Scientist: What surface does this nanobody cover on its target, the UPF0235 protein E6J17_04835 from the Terrabacteria group?

Target sequence: MTENEVRFAVRLTPRGGSDAVEGVVDGVLRARVAAPPVEGAANQALLRLLADELGVARRAVRLVAGAAGRQKLVVVEGMTPGEVLARWPGLRV

Starting nanobody: EVQLVESGGGLVQAGESLRLSCAASGSLAGAKSAGWYRQPPGKQREGVAAIYRDGLIWYAESVKGRFAISKANAKNTVYLQMNSLRPEDTAVYYCKVIIGDDEYWGQGTQVTVSS

Structure prediction before any mutation:
Amino acid sequence: MTENEVRFAVRLTPRGGSDAVEGVVDGVLRARVAAPPVEGAANQALLRLLADELGVARRAVRLVAGAAGRQKLVVVEGMTPGEVLARWPGLRV
Amino acid sequence: EVQLVESGGGLVQAGESLRLSCAASGSLAGAKSAGWYRQPPGKQREGVAAIYRDGLIWYAESVKGRFAISKANAKNTVYLQMNSLRPEDTAVYYCKVIIGDDEYWGQGTQVTVSS
Repeated sequence: MTENEVRFAVRLTPRGGSDAVEGVVDGVLRARVAAPPVEGAANQALLRLLADELGVARRAVRLVAGAAGRQKLVVVEGMTPGEVLARWPGLRV
Repeated sequence: EVQLVESGGGLVQAGESLRLSCAASGSLAGAKSAGWYRQPPGKQREGVAAIYRDGLIWYAESVKGRFAISKANAKNTVYLQMNSLRPEDTAVYYCKVIIGDDEYWGQGTQVTVSS
């Protein structure tokens, strides 16, 4: 059976002083993390931030593309588009 | 480890109400989210309602205005008030709670709505 999953784009700012979702611009989620962009630390901080914000287990949030850049494609399992859009209106899902 | 136990299911006629309870064996104060899912006969499990740590509440479109989720931290319990029940609401209802990196599920409670 196909499980629910949602994909969306994130633009990530590493070394941003704190971990926070900043909003949606042109359908893309803007986020910042305090972690530096070394050895995947910023990516791991992003995935944890998103899991906490969406209220899902950490393993439900994965990076699909953009490991080396600031533009990321993220997938979340166990949620519908409606659930994600309730938190982040305007996100292109 | 946290155990979740649902109760409050049963057989009711269309238009009646039920309140489901999900009692947790540990504190729900730190939960990232708590929610209700249901599996109708012969269908995939679907989300019904969720409440998040920051107080945001989500409802599936099919239940908006009829169902209400709440959490009583003092009792470590999540509730689902189900009003104006319809035969289409017939399902096994499951409680899910996310604490830290762990996902916890209850055993499910049957709700049957006769027409």

Colleague: Mainly a helix ending at target L54, the loop from G55 to A57, and helical stretches around R58 and R87. Numbering is sequential along each chain, with no antibody scheme. All structures and outcomes here are computed, and none has been checked by experiment.

Scientist: The first round makes D54F and L56M in the binder's CDR2. D54 forms a salt bridge with target R87, and L56 rests against that arginine. What happens?

Colleague: The design ranks far worse, with no reliable binding pose. Losing the charge pair may matter, but the two replacements cannot be separated.

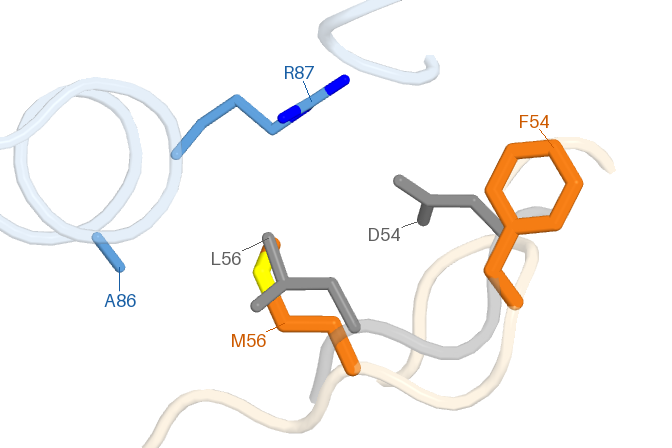
Binder L56M and D54F near target A86 and R87, with old side chains gray, new ones orange and target residues blue. Each close-up shows one of several predicted models, with close polar atoms joined by dashes; the text goes by what most predictions agree on, which may be fewer bonds.

Scientist: What about A50H in CDR2 and I98V in CDR3? A50 has no steady contact, while I98 lies against target G55 and V56.

Colleague: The modelled interface improves, making this the best design so far. H50 touches target E83 and hydrogen-bonds to it, while V98 keeps both loop contacts. The new polar partner for the glutamate is a plausible reason, though the smaller valine may contribute.

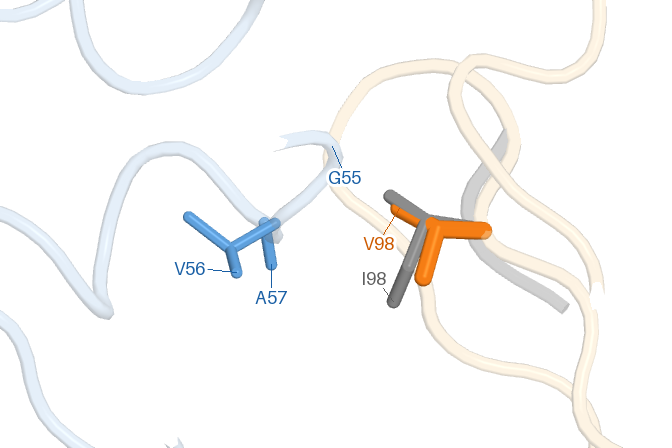
Binder I98V beside target G55, V56 and A57.

Scientist: Building on that, we have L56F and, in CDR3, D101Y. The leucine touches target R87 and the aspartate target R58.

Colleague: This is expected to reduce affinity, so neither stays. F56 meets target A86 and R87, Y101 meets R58 and R59 with a backbone hydrogen bond to the latter, and V98 reaches A57. Added contacts don't explain a loss; removing an acid near arginines might.

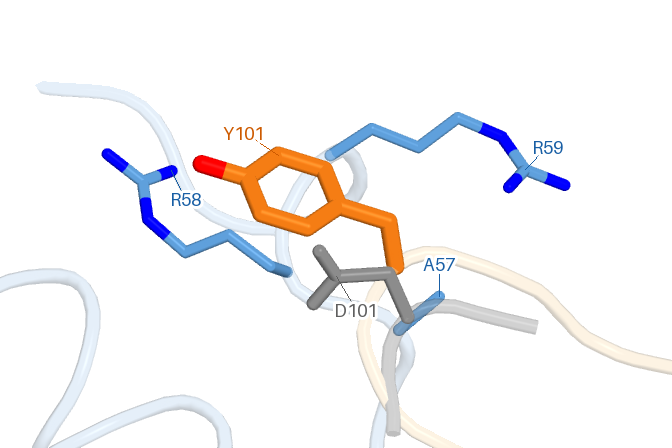
Binder D101Y beside target A57, R58 and R59.

Scientist: And Y52R with L56A? Y52, in CDR2, covers target L54 and G55, and L56 leans on R87.

Colleague: The modelled interface deteriorates sharply. R52 hydrogen-bonds to the backbone of target E53 but sits near the likewise positive R87. A56 has no steady contact, and H50 loses its packing against target E83. Repulsion and lost packing probably both count.

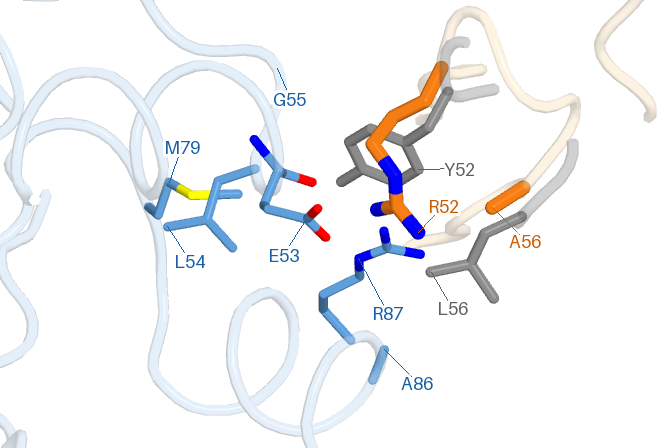
Binder Y52R and L56A among target E53, L54, G55, M79, A86 and R87.

Scientist: Take L56Q with V98L, changing one residue against target R87 and another against G55 and V56.

Colleague: That ranks far worse, and the complex cannot be modelled with confidence. Glutamine is more polar and leucine bulkier than what they replace, but no contacts are available to explain the result.

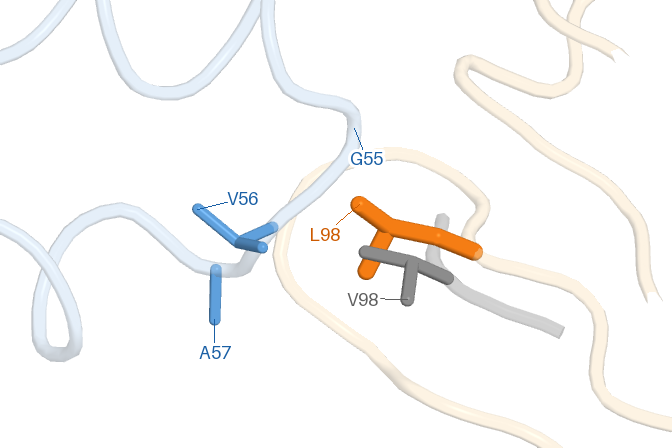
Binder V98L beside target G55, V56 and A57.

Scientist: Next come K32R in CDR1 and H50A. K32 touches target D52 and G55, forms a salt bridge with D52 and hydrogen-bonds to the V56 backbone. H50 bonds to target E83.

Colleague: The pair is expected to reduce affinity greatly. R32 keeps the salt bridge and backbone bond, but A50 only grazes target E83. Binder Y52 now bonds to that glutamate and leaves target G55. This suggests the histidine is useful, although it does not change alone.

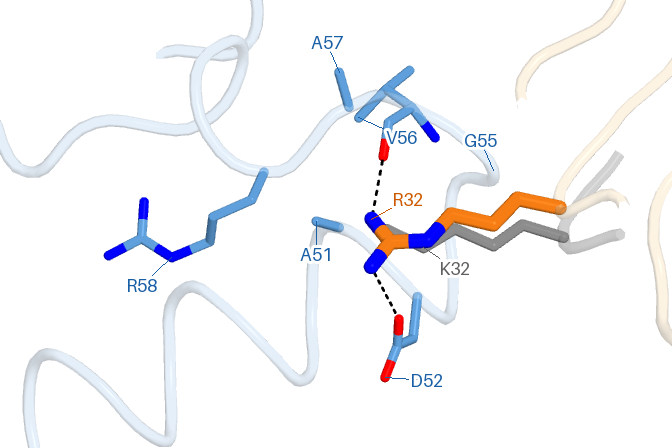
Binder K32R among target A51, D52, G55, V56, A57 and R58.

Scientist: How do L56Y and D101I fare? The old side chains contact target R87 and R58, respectively.

Colleague: Far worse in the ranking, with no dependable pose. A larger ring at one site or a lost charge at the other could be responsible. The design with H50 and V98 remains the best so far.

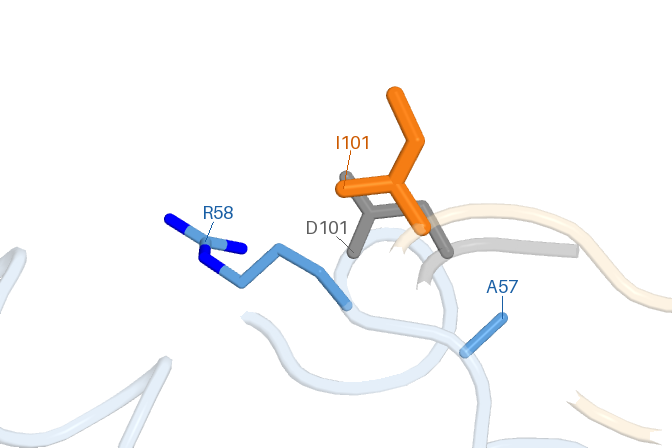
Binder D101I beside target A57 and R58.

Scientist: Now S33R in CDR1 and D102N in CDR3. S33 touches target G55 and hydrogen-bonds to its backbone; D102 has no steady partner.

Colleague: These are expected to enhance affinity, and both carry forward. R33 keeps the serine's contacts, and N102 stays uninvolved. Binder D101 gains a hydrogen bond to the target R58 backbone, while Y52 loses contact with G55. That bond or the more positive overall charge may help, but the contacts give no clear answer.

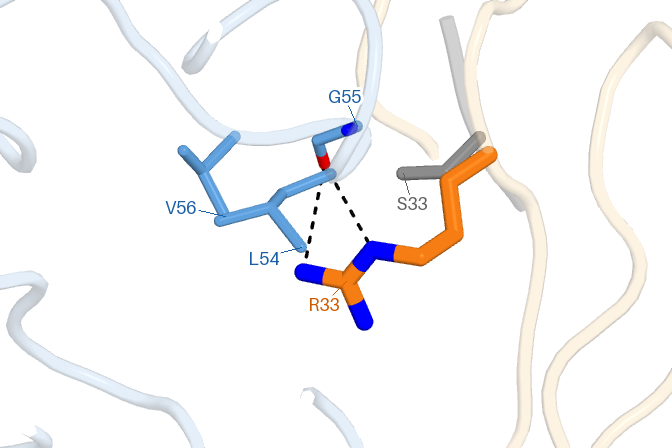
Binder S33R beside target L54, G55 and V56.

Scientist: In CDR2, what do D54G and W58F do? D54 pairs with target R87, and W58 lies over E83 and A86.

Colleague: The modelled interface deteriorates badly. F58 still covers both residues and adds target G82, whereas G54 has no steady contact. The missing salt bridge is the likelier cause.

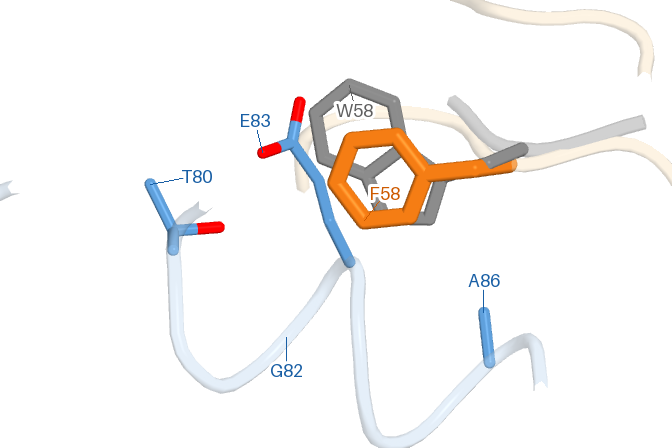
Binder W58F beside target T80, G82, E83 and A86.

Scientist: Consider Y52M with D101L. Y52 touches target L54. D101 now lies against target R58, bonds to its backbone, and uses its own backbone to bond to R59.

Colleague: It ranks far worse. M52 keeps the leucine contact, but L101 merely brushes target A57 and R58. Losing those hydrogen bonds may outweigh a new salt bridge between binder R33 and target E83.

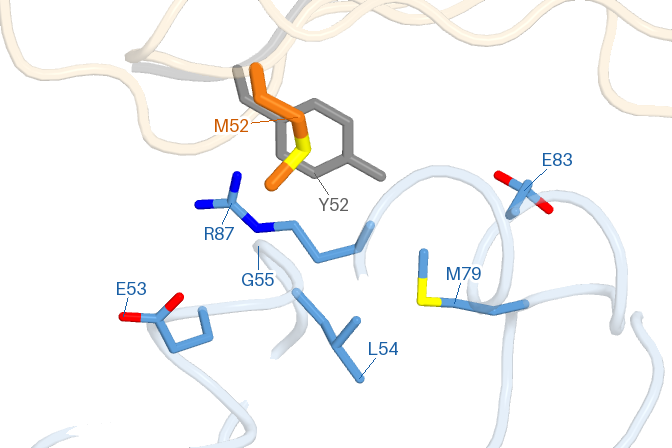
Binder Y52M among target E53, L54, G55, M79, E83 and R87.

Scientist: And K32L with D101Q? K32 holds target D52, G55 and the V56 backbone, though it sits near positive R48. D101 has its bonds to target R58 and R59.

Colleague: The expected effect is reduced affinity. L32 touches only target D52 and Q101 only R58. The salt bridge and hydrogen bonds are gone, which relief from repulsion apparently cannot offset.

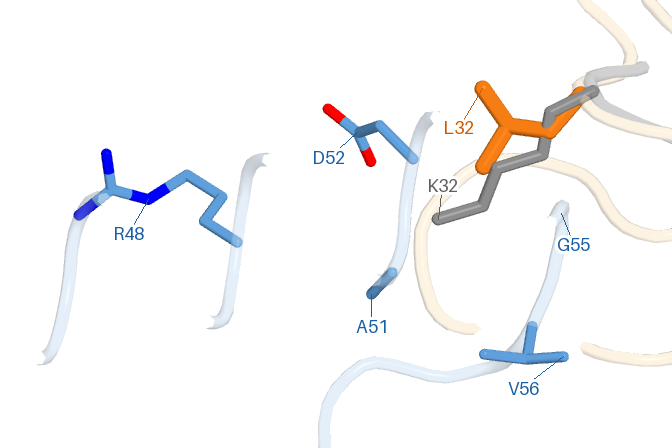
Binder K32L among target R48, A51, D52, G55 and V56.

Scientist: What of Y52E and L56K, where the old residues rest on target L54 and R87, respectively?

Colleague: The design ranks far worse and has no trustworthy pose. Glutamate may suit the nonpolar leucine poorly, and lysine could repel the arginine, but both explanations are conjecture.

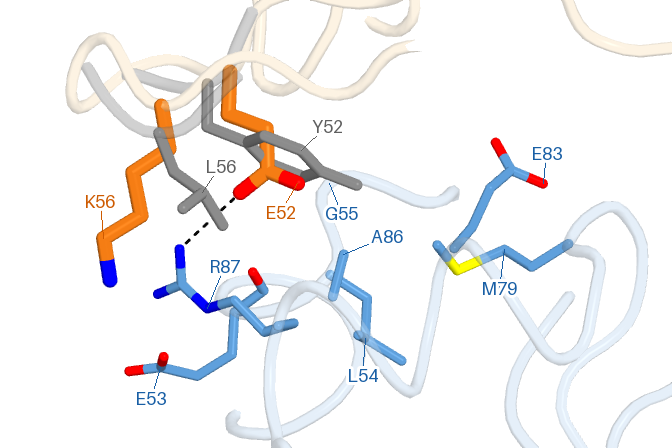
Binder Y52E and L56K among target E53, L54, G55, M79, E83, A86 and R87.

Scientist: D54T and L56V change the salt bridge and the packing at target R87 together. What follows?

Colleague: A large deterioration in the modelled interface. Neither new residue makes steady contact. Threonine has no charge to offer the arginine, and valine is probably too short to reach it.

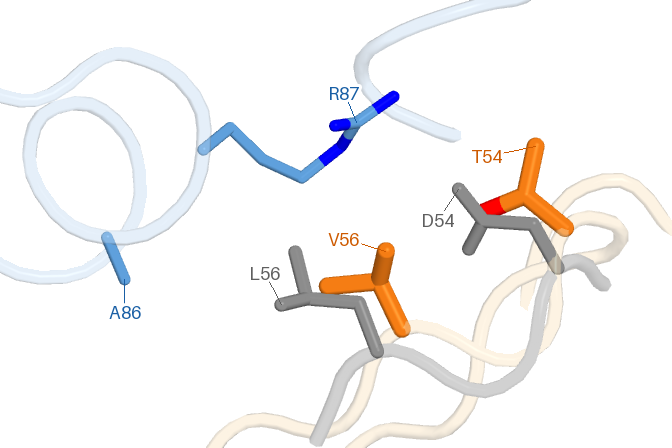
Binder L56V and D54T near target A86 and R87.

Scientist: Then R33I with D54M? R33 touches target G55 and bonds to its backbone, and D54 pairs with R87.

Colleague: Affinity is expected to drop steeply, and no pose is convincing. Nonpolar side chains presumably cannot supply these polar interactions. The design from the S33R and D102N round is still the best so far.

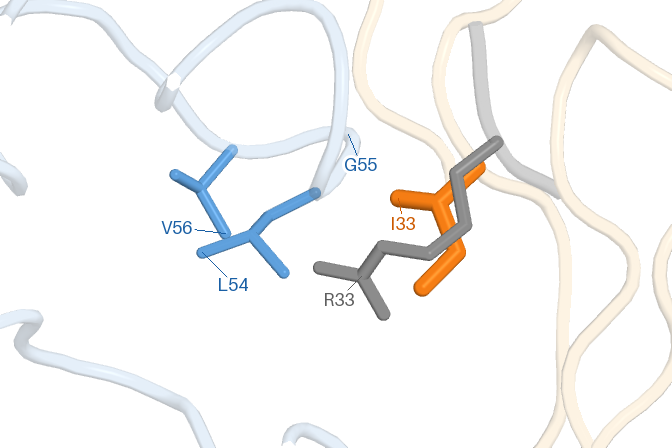
Binder R33I beside target L54, G55 and V56.

Scientist: This round has Y52W and W58Y. Y52 touches target L54, while W58 covers E83 and A86.

Colleague: It ranks better and becomes the best design so far. W52 contacts both target L54 and R87 and hydrogen-bonds to the L54 backbone. Y58 covers target G82, E83 and A86. Tryptophan's broad ring and NH group plausibly suit the gap between the helices, though the credit belongs to the pair.

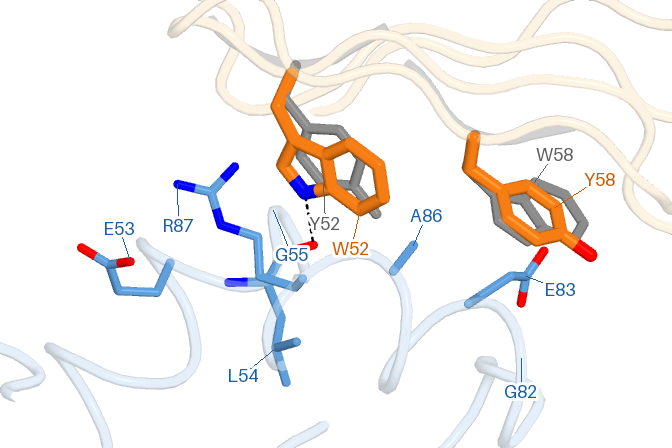
Binder Y52W and W58Y among target E53, L54, G55, G82, E83, A86 and R87.

Scientist: From there, what about R33S and Y58W? R33 now bonds to the backbone of target L54 and G55 and touches G55. Y58 spans target G82, E83 and A86.

Colleague: The modelled interface deteriorates greatly. W58 covers the same residues and W52 gains contact with target E83, but S33 bonds only to G55, and D101 loses its bond to the R58 backbone. That bond arrived in the round that introduced R33, so the arginine may support it indirectly.

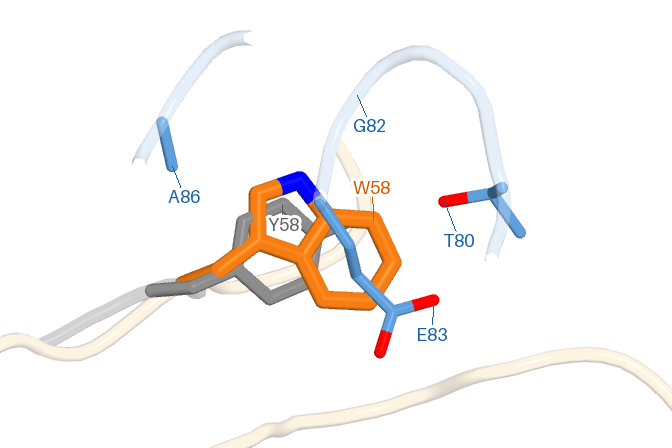
Binder Y58W beside target T80, G82, E83 and A86.

Scientist: And D54S with L56F, replacing the acid and the leucine that meet target R87?

Colleague: They rank far worse, and neither is kept. S54 has no steady contact, while F56 touches target A86 and R87. Binder framework residue R45 picks up target M1, but Y58 loses G82 and D101 loses its packing against R58. The absent salt bridge again seems a likely contributor.

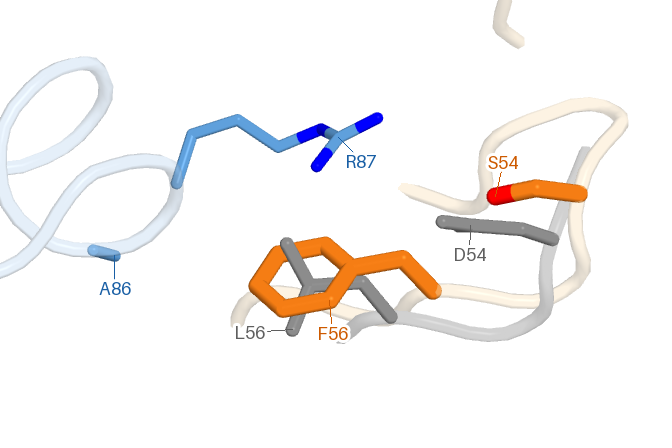
Binder L56F and D54S near target A86 and R87.

Scientist: Which design comes out best overall?

Colleague: The one carrying S33R, A50H, Y52W, W58Y, I98V and D102N. It ranks far better than the start, and its interface is confidently predicted.

Final sequence: EVQLVESGGGLVQAGESLRLSCAASGSLAGAKRAGWYRQPPGKQREGVAHIWRDGLIYYAESVKGRFAISKANAKNTVYLQMNSLRPEDTAVYYCKVVIGDNEYWGQGTQVTVSS

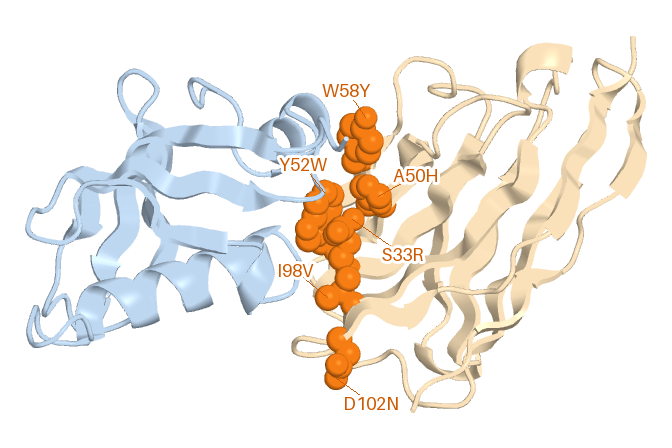
The whole final complex, with the target pale blue, the binder pale orange and side chains that differ from the start as orange spheres.

Scientist: So what does this target want from a binder?

Colleague: The predictions favor an acid at binder position 54 and a leucine at 56, both against target R87. They favor H50 as a hydrogen-bond partner for target E83, with aromatic W52 reaching L54 and R87 and Y58 covering G82, E83 and A86.

Around the target loop, they favor K32 pairing with target D52, R33 bonding to the L54 and G55 backbone, and compact V98 against G55 and V56. Binder D101 completes the interface, with a salt bridge to target R48 in the final model and hydrogen bonds to R58 and R59.

They argue against removing either acid, putting positive charge at binder 52 or 56 near target R87, or exchanging the polar residues at 32 and 33 for nonpolar ones. Every design that replaces L56 also ranks worse. Since replacements always come in pairs, each single-position preference remains an inference.